The target is a YhbY family RNA-binding protein from Gammaproteobacteria: MNLTEKHKKQLRKLGHSLKPVVIIAGQGLKETVIDATNEALDAHELIKIRLRAGDRDERKQILESLTEQTAATLVGQIGFTALLFRRNRKKPKIDFAKRS

The starting antibody Fv, numbered sequentially along each chain (HC and LC mark its residues; unmarked ones are the target's): VH: EVQLQQSGAELVKPGASVKLSCTASGFSYHIRYKHWVKQRPEKGLEWIGRIHFYDGDEKYDPKFQDKATITADTSSNTAYLQLSSLTSEDTAVYYCAGRSGGTLEYWGQGTTLTVSS VL: DIQMTQSPASLSASVGETVTITCRASGNVFSFFAWYQQKQGKSPQLLVYNTDKRADGVPSRFSGSGSGTQYSLKINSLQPEDFGSYYCQHHFVFPRTFGGGTKLEIK

All structures here are computed rather than measured, so read every effect on binding as a prediction.

What follows from changing HC His52 to Tyr, HC Gly102 to Leu and LC Phe94 to Met, when the histidine hydrogen-bonds to Ala71's backbone, the glycine grazes Gln69 and the phenylalanine meets Glu64 and Glu68?

The mutant ranks higher and becomes the reference for subsequent mutations. In a shifted pose, HC Tyr52 rests on Ala71, HC Leu102 on Gln69 and LC Met94 on Glu68. Filling space beside Gln69 may help, though no mutation is isolated.

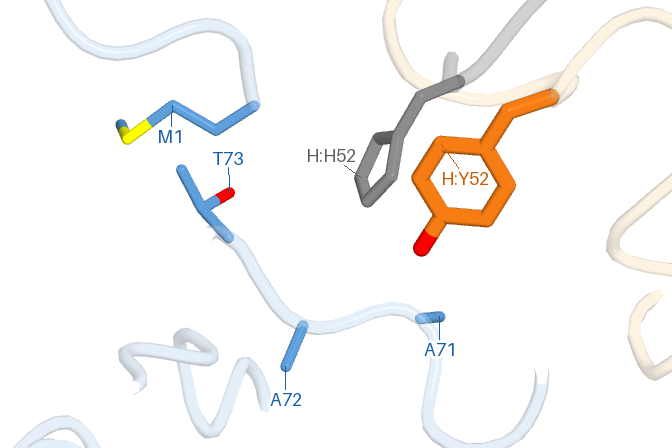
HC His52 to Tyr near Ala71 and Thr73, with the old side chain gray, the new orange and target residues blue. Dashes in these pictures mark polar contacts in a single prediction; the description keeps to bonds found in a majority of the models.

HC Tyr33 bonds to Glu68's backbone, LC His91 brushes Gln69, and LC Val93 contacts Gln61 and Glu64. What if they become Arg, Phe and Pro, respectively?

This is predicted to be severely damaging. No reliable pose emerges, so contacts cannot explain why.

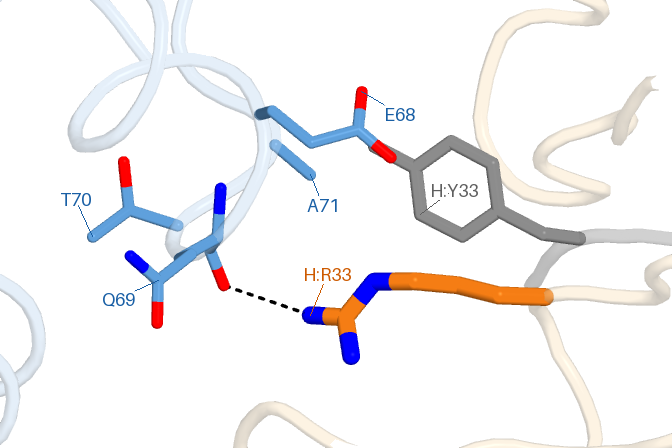
HC Tyr33 to Arg near Glu68 and Gln69.

How does HC Asp55 to Leu fare with LC Phe32 and LC Phe92 both changed to Asn? The aspartate bonds to Met1 and Asn2; the rings cover a patch including Leu29, Ile34 and Ile62.

It ranks far lower. The pose is uncertain, but losing cover for those hydrophobic residues is a plausible cause.

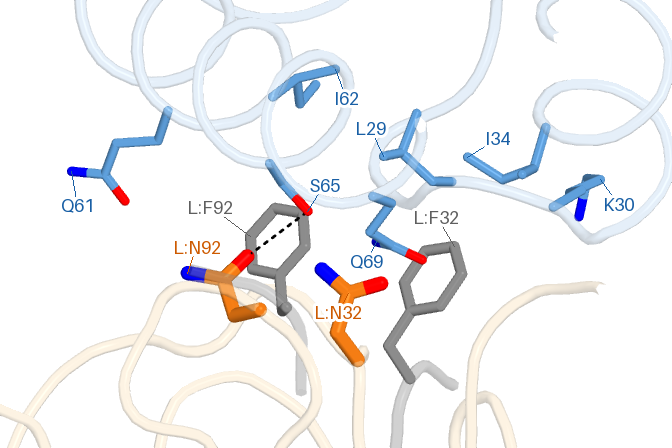
LC Phe92 to Asn and LC Phe32 to Asn around Leu29, Ile34 and Ile62.

HC Tyr54 skims Arg89, while LC Phe32 contacts Leu29, Lys30, Ile34 and Gln69. What about HC Tyr54 to Trp with LC Phe32 to Tyr?

The pair is predicted to be highly damaging. The tryptophan finds no lasting partner; LC Tyr32 bonds to Leu29's backbone but leaves Lys30 and Ile34. Its hydroxyl may pull the ring out of place.

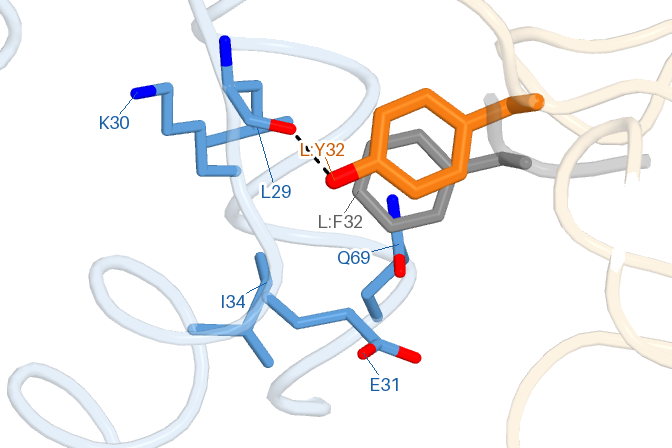
LC Phe32 to Tyr beside Leu29 and Ile34.

And LC Phe32 to Val, at that same patch, with LC Val93 to Leu, where the valine contacts Gln61 and Glu64?

Predicted to be advantageous, this becomes the reference. LC Val32 only grazes Leu29, and LC Leu93 lies against Glu64 and Ser65. The gain may come from a shifted pose, in which HC Arg32 forms a salt bridge with Asp42 and HC Tyr33 bonds to Asn38.

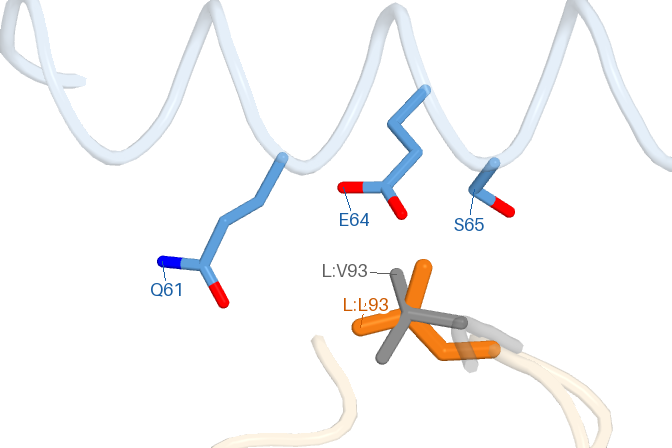
LC Val93 to Leu near Gln61, Glu64 and Ser65.

What comes of LC Phe30 to Lys and LC Val32 to Met, replacing a ring against Glu58 and Gln61 and a faint contact with Leu29?

The mutant ranks much lower. The lysine pairs with Glu58 and the methionine reaches Leu29 and Gln69, but the pose moves. Losing HC links to Asn38 and Asp42 probably outweighs these additions.

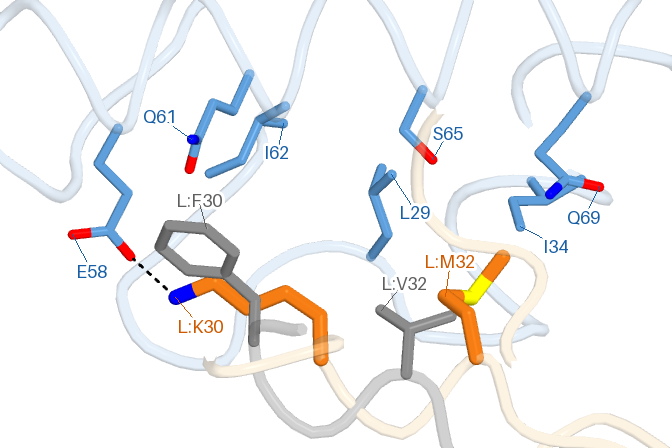
LC Phe30 to Lys and LC Val32 to Met near Glu58 and Leu29.

HC Arg99, HC Ser100 and HC Thr103 hydrogen-bond to Gln69, Asn38 and Glu31, respectively. What if they become Leu, Asn and Val?

The combination is predicted to be very damaging. None of the replacements holds a stable contact, suggesting that this loop's polar bonds help anchor the antibody.

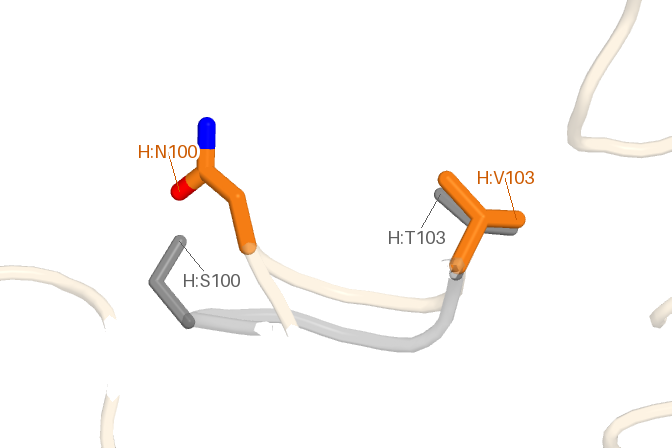
HC Ser100 to Asn and HC Thr103 to Val, with the old binder overlaid on the new pose and no target residue close enough to show.

HC Tyr52 contacts Ala71 and Arg86, HC Gly101 skims Glu31, Ile34 and Asp35, and LC Lys53 lacks a regular partner. How do Arg, Ser and Asn compare, in that order?

They rank lower. The arginine bonds to Glu68's backbone, while the others make only glancing contacts. The pose shifts and again sheds bonds to Asn38 and Asp42, a likely cost.

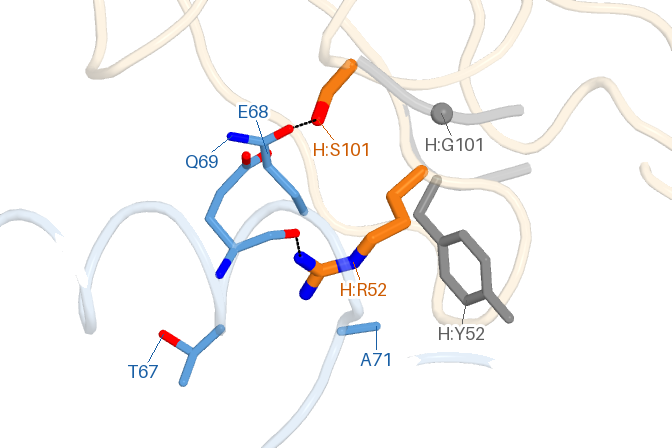
HC Tyr52 to Arg and HC Gly101 to Ser near Glu68 and Ala71, with the old binder overlaid on the new pose.

What about HC Tyr33 to Asn and HC Tyr54 to Glu? The first tyrosine bonds to Asn38, Arg86 and the backbones of Gln69 and Thr70; the second brushes Arg89.

This mutant ranks far lower. The glutamate still brushes Arg89, but the asparagine disengages, pointing to the missing HC Tyr33 ring as the likelier cause.

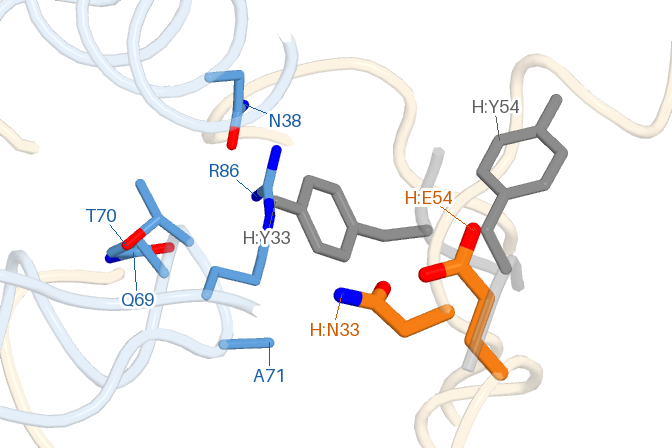
HC Tyr33 to Asn and HC Tyr54 to Glu, with Asn38, Gln69 and Arg86.

HC Thr103 hydrogen-bonds to Glu31, and LC Asn50 leans on Lys30. What do HC Thr103 to Lys and LC Asn50 to Gln bring?

The pair ranks higher and is carried forward. The lysine forms a salt bridge with Glu31, and the glutamine reaches that residue's backbone. Longer polar side chains seem to suit this site.

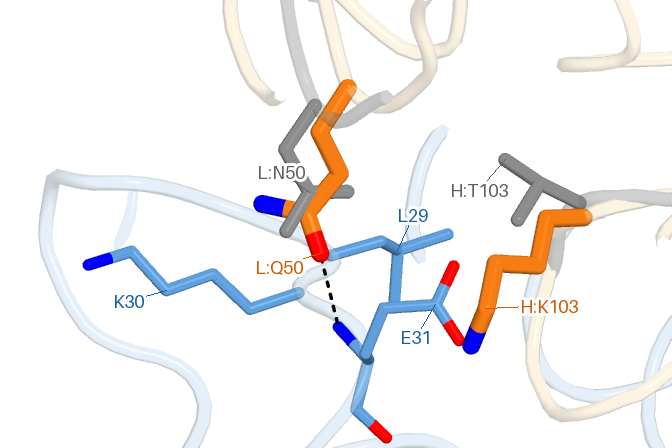
LC Asn50 to Gln and HC Thr103 to Lys around Lys30 and Glu31.

How does HC Tyr33 to Phe fare with HC Asp57 to Glu, given the tyrosine's bonds to Asn38, Gln69, Thr70 and Arg86 and the aspartate's contact with Ala71?

It is predicted to be tolerated, ranking about level, and the reference stays. The phenylalanine covers Gln69, Thr70 and Ala71; the glutamate grazes Met1 and Ala71. The ring apparently matters more than its hydroxyl.

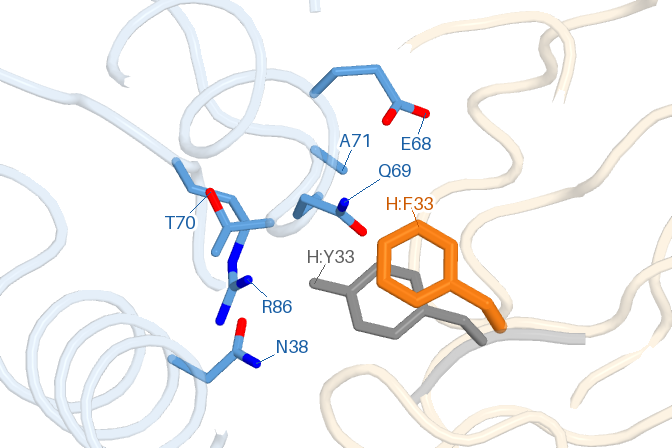
HC Tyr33 to Phe beside Gln69, Thr70 and Ala71.

HC Ser100 skims Glu31, LC Gln50 contacts Lys30 and Glu31, and LC His91's backbone bonds to Gln69. What if they become Lys, Asn and Leu, respectively?

The result ranks lower. The lysine has no settled partner, the asparagine bonds to the Leu29 and Glu31 backbones, and the leucine merely brushes Ser65 and Gln69. Lost hydrogen bonds to Gln69 may be responsible.

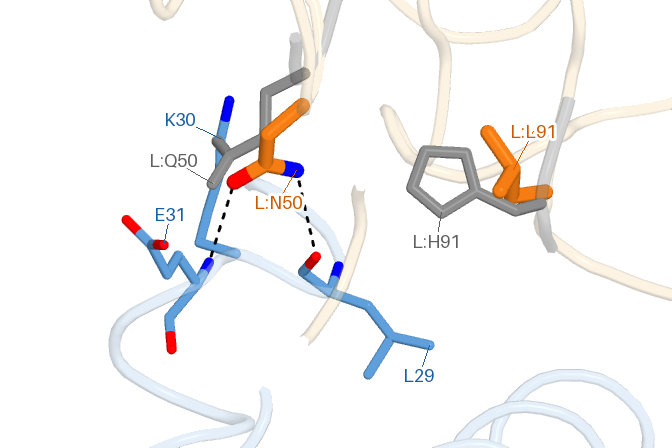
LC Gln50 to Asn and LC His91 to Leu, with Leu29, Lys30 and Glu31.

What follows from HC Lys103 to Tyr and LC Tyr49 to Trp, both replacing contacts with Glu31, plus LC Leu93 to Glu against Glu64 and Ser65?

Together they are predicted to be severely damaging. Without a dependable pose, crowding at Glu31 and repulsion from Glu64 remain guesses.

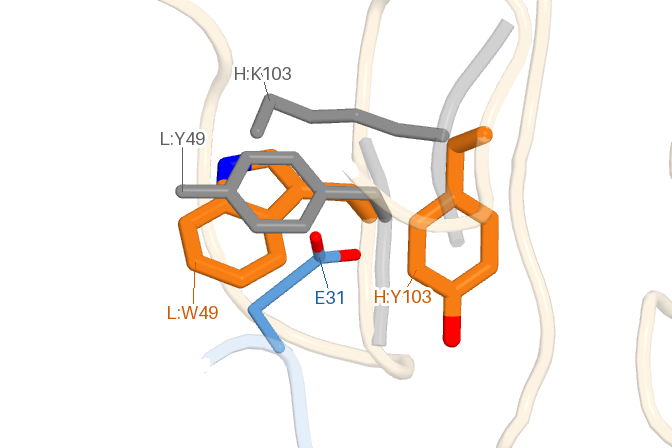
LC Tyr49 to Trp and HC Lys103 to Tyr near Glu31, with the mutant overlaid on the earlier pose.

HC Tyr33 bonds to Asn38, Gln69, Thr70 and Arg86, HC Ser100 skims Glu31, and LC Arg96 pairs with Glu68 and bonds to Gln69. How do Phe, Lys and Tyr compare, in that order?

They are predicted to be advantageous, giving a new reference. HC Phe33 covers Gln69 through Ala71, HC Lys100 grazes Glu31, and LC Tyr96 hydrogen-bonds to Glu68. New bonds to Gln69 from LC His91 and LC Phe92 may outweigh lost salt bridges, though no single mutation can be credited.

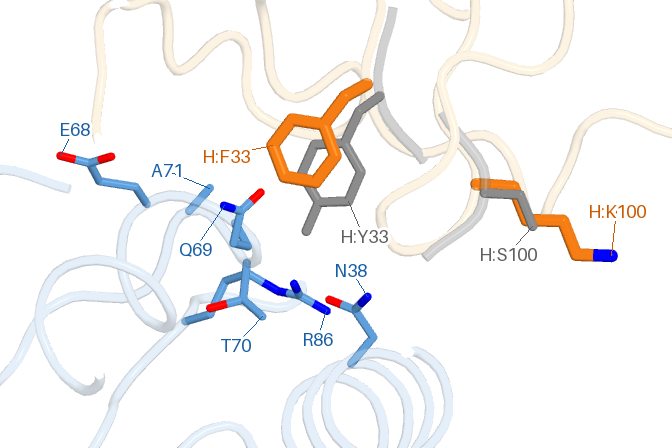
HC Tyr33 to Phe and HC Ser100 to Lys, with Asn38, Gln69 and Ala71.

What about HC Leu102 to Asn, LC Tyr49 to Lys and LC Leu93 to Val? The first sits on Ile34 and Gln69, the second on Glu31, the third on Glu64 and Ser65.

This ranks lower. The asparagine bonds to Leu29's backbone and the lysine pairs with Glu31, but the valine scarcely reaches Ser65. Added salt bridges seemingly cannot replace the lost packing.

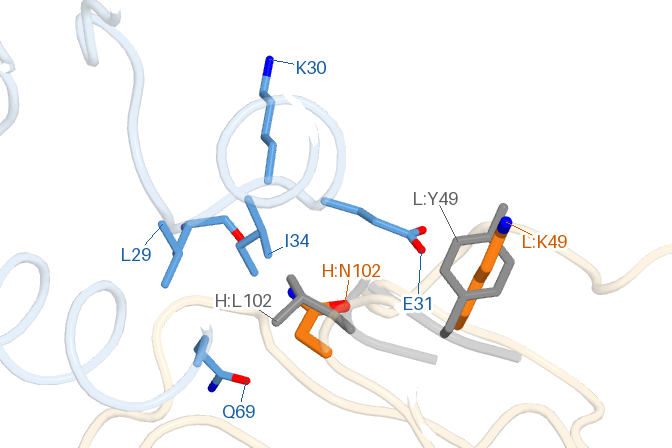
HC Leu102 to Asn and LC Tyr49 to Lys near Glu31 and Ile34.

HC Asp55 rests against Arg89, and LC Leu93 against Glu64 and Ser65. What comes of HC Asp55 to Thr with LC Leu93 to Asn?

The pair is predicted to be tolerated, leaving the reference unchanged. The threonine's backbone bonds to Arg89, while the asparagine loses touch. Gains and losses plausibly cancel.

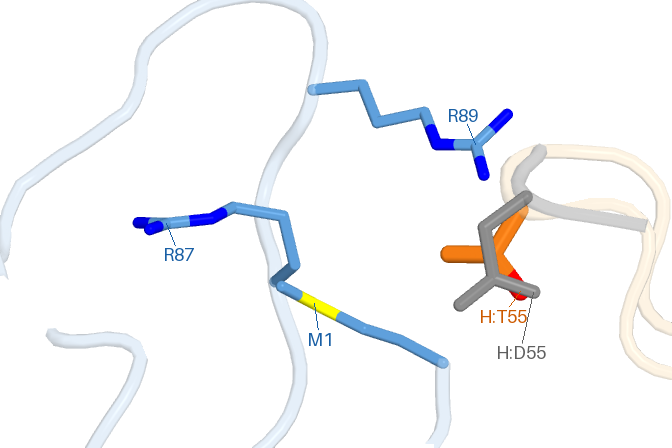
HC Asp55 to Thr near Met1, Arg87 and Arg89.

How does HC Gly101 to His fare with LC Tyr96 to Ser, when the glycine skims Glu31, Ile34 and Asp35 and the tyrosine bonds to Glu68?

It is predicted to be damaging. The histidine settles against those neighbors and bonds to Asp35, but the serine holds nothing. That loss, or loosened HC contacts with Asp42, Thr70 and Ala71, may explain it.

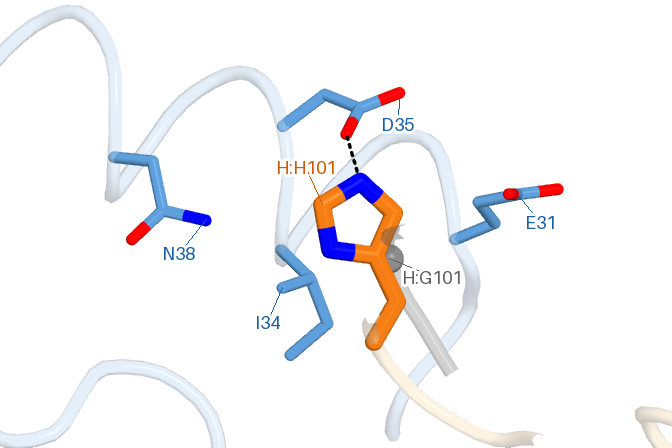
HC Gly101 to His beside Glu31, Ile34 and Asp35.

HC Arg32 contacts Asn38 and pairs with Asp42, near the like-charged Arg86; HC Leu102 covers Ile34 and Gln69. What about HC Arg32 to Leu with HC Leu102 to Arg?

The mutant ranks lower. HC Arg102 forms salt bridges with Glu31 and Asp35, but HC Leu32 disengages and the pose shifts, drawing HC Phe33 off Gln69 and Thr70. These losses probably dominate.

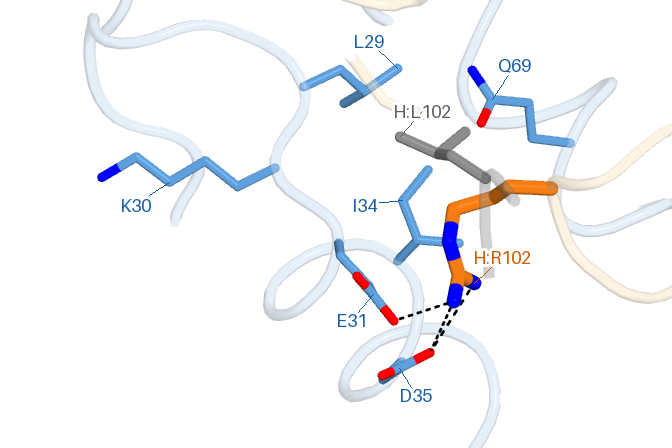
HC Leu102 to Arg near Glu31, Ile34 and Asp35.

The best design overall, the reference that introduces LC Tyr96, ranks far higher than the start and has a confidently predicted interface: VH: EVQLQQSGAELVKPGASVKLSCTASGFSYHIRFKHWVKQRPEKGLEWIGRIYFYDGDEKYDPKFQDKATITADTSSNTAYLQLSSLTSEDTAVYYCAGRKGLKLEYWGQGTTLTVSS VL: DIQMTQSPASLSASVGETVTITCRASGNVFSVFAWYQQKQGKSPQLLVYQTDKRADGVPSRFSGSGSGTQYSLKINSLQPEDFGSYYCQHHFLMPYTFGGGTKLEIK

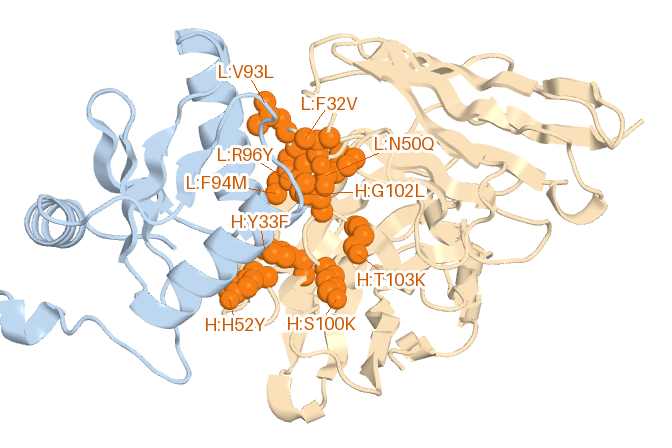
The final complex, with the target pale blue, the binder pale orange and side chains changed from the start as orange spheres.

The predictions favor surrounding Glu68 through Ala71 with rings and hydrogen-bonding partners: Phe or Tyr at HC position 33, HC Tyr52, HC Arg99, LC His91 and LC Tyr96. They favor hydrophobic cover from HC Leu102 on Ile34 and LC Phe30 and LC Phe92 on Ile62, long polar side chains near Glu31 (HC Lys103, LC Gln50), and positive HC Arg32 opposite Asp42.

Because the mutations come in groups, each preference is an inference. The predictions argue against removing the ring at HC position 33, stripping the polar bonds from HC positions 99 to 103, and buying salt bridges at the cost of existing packing.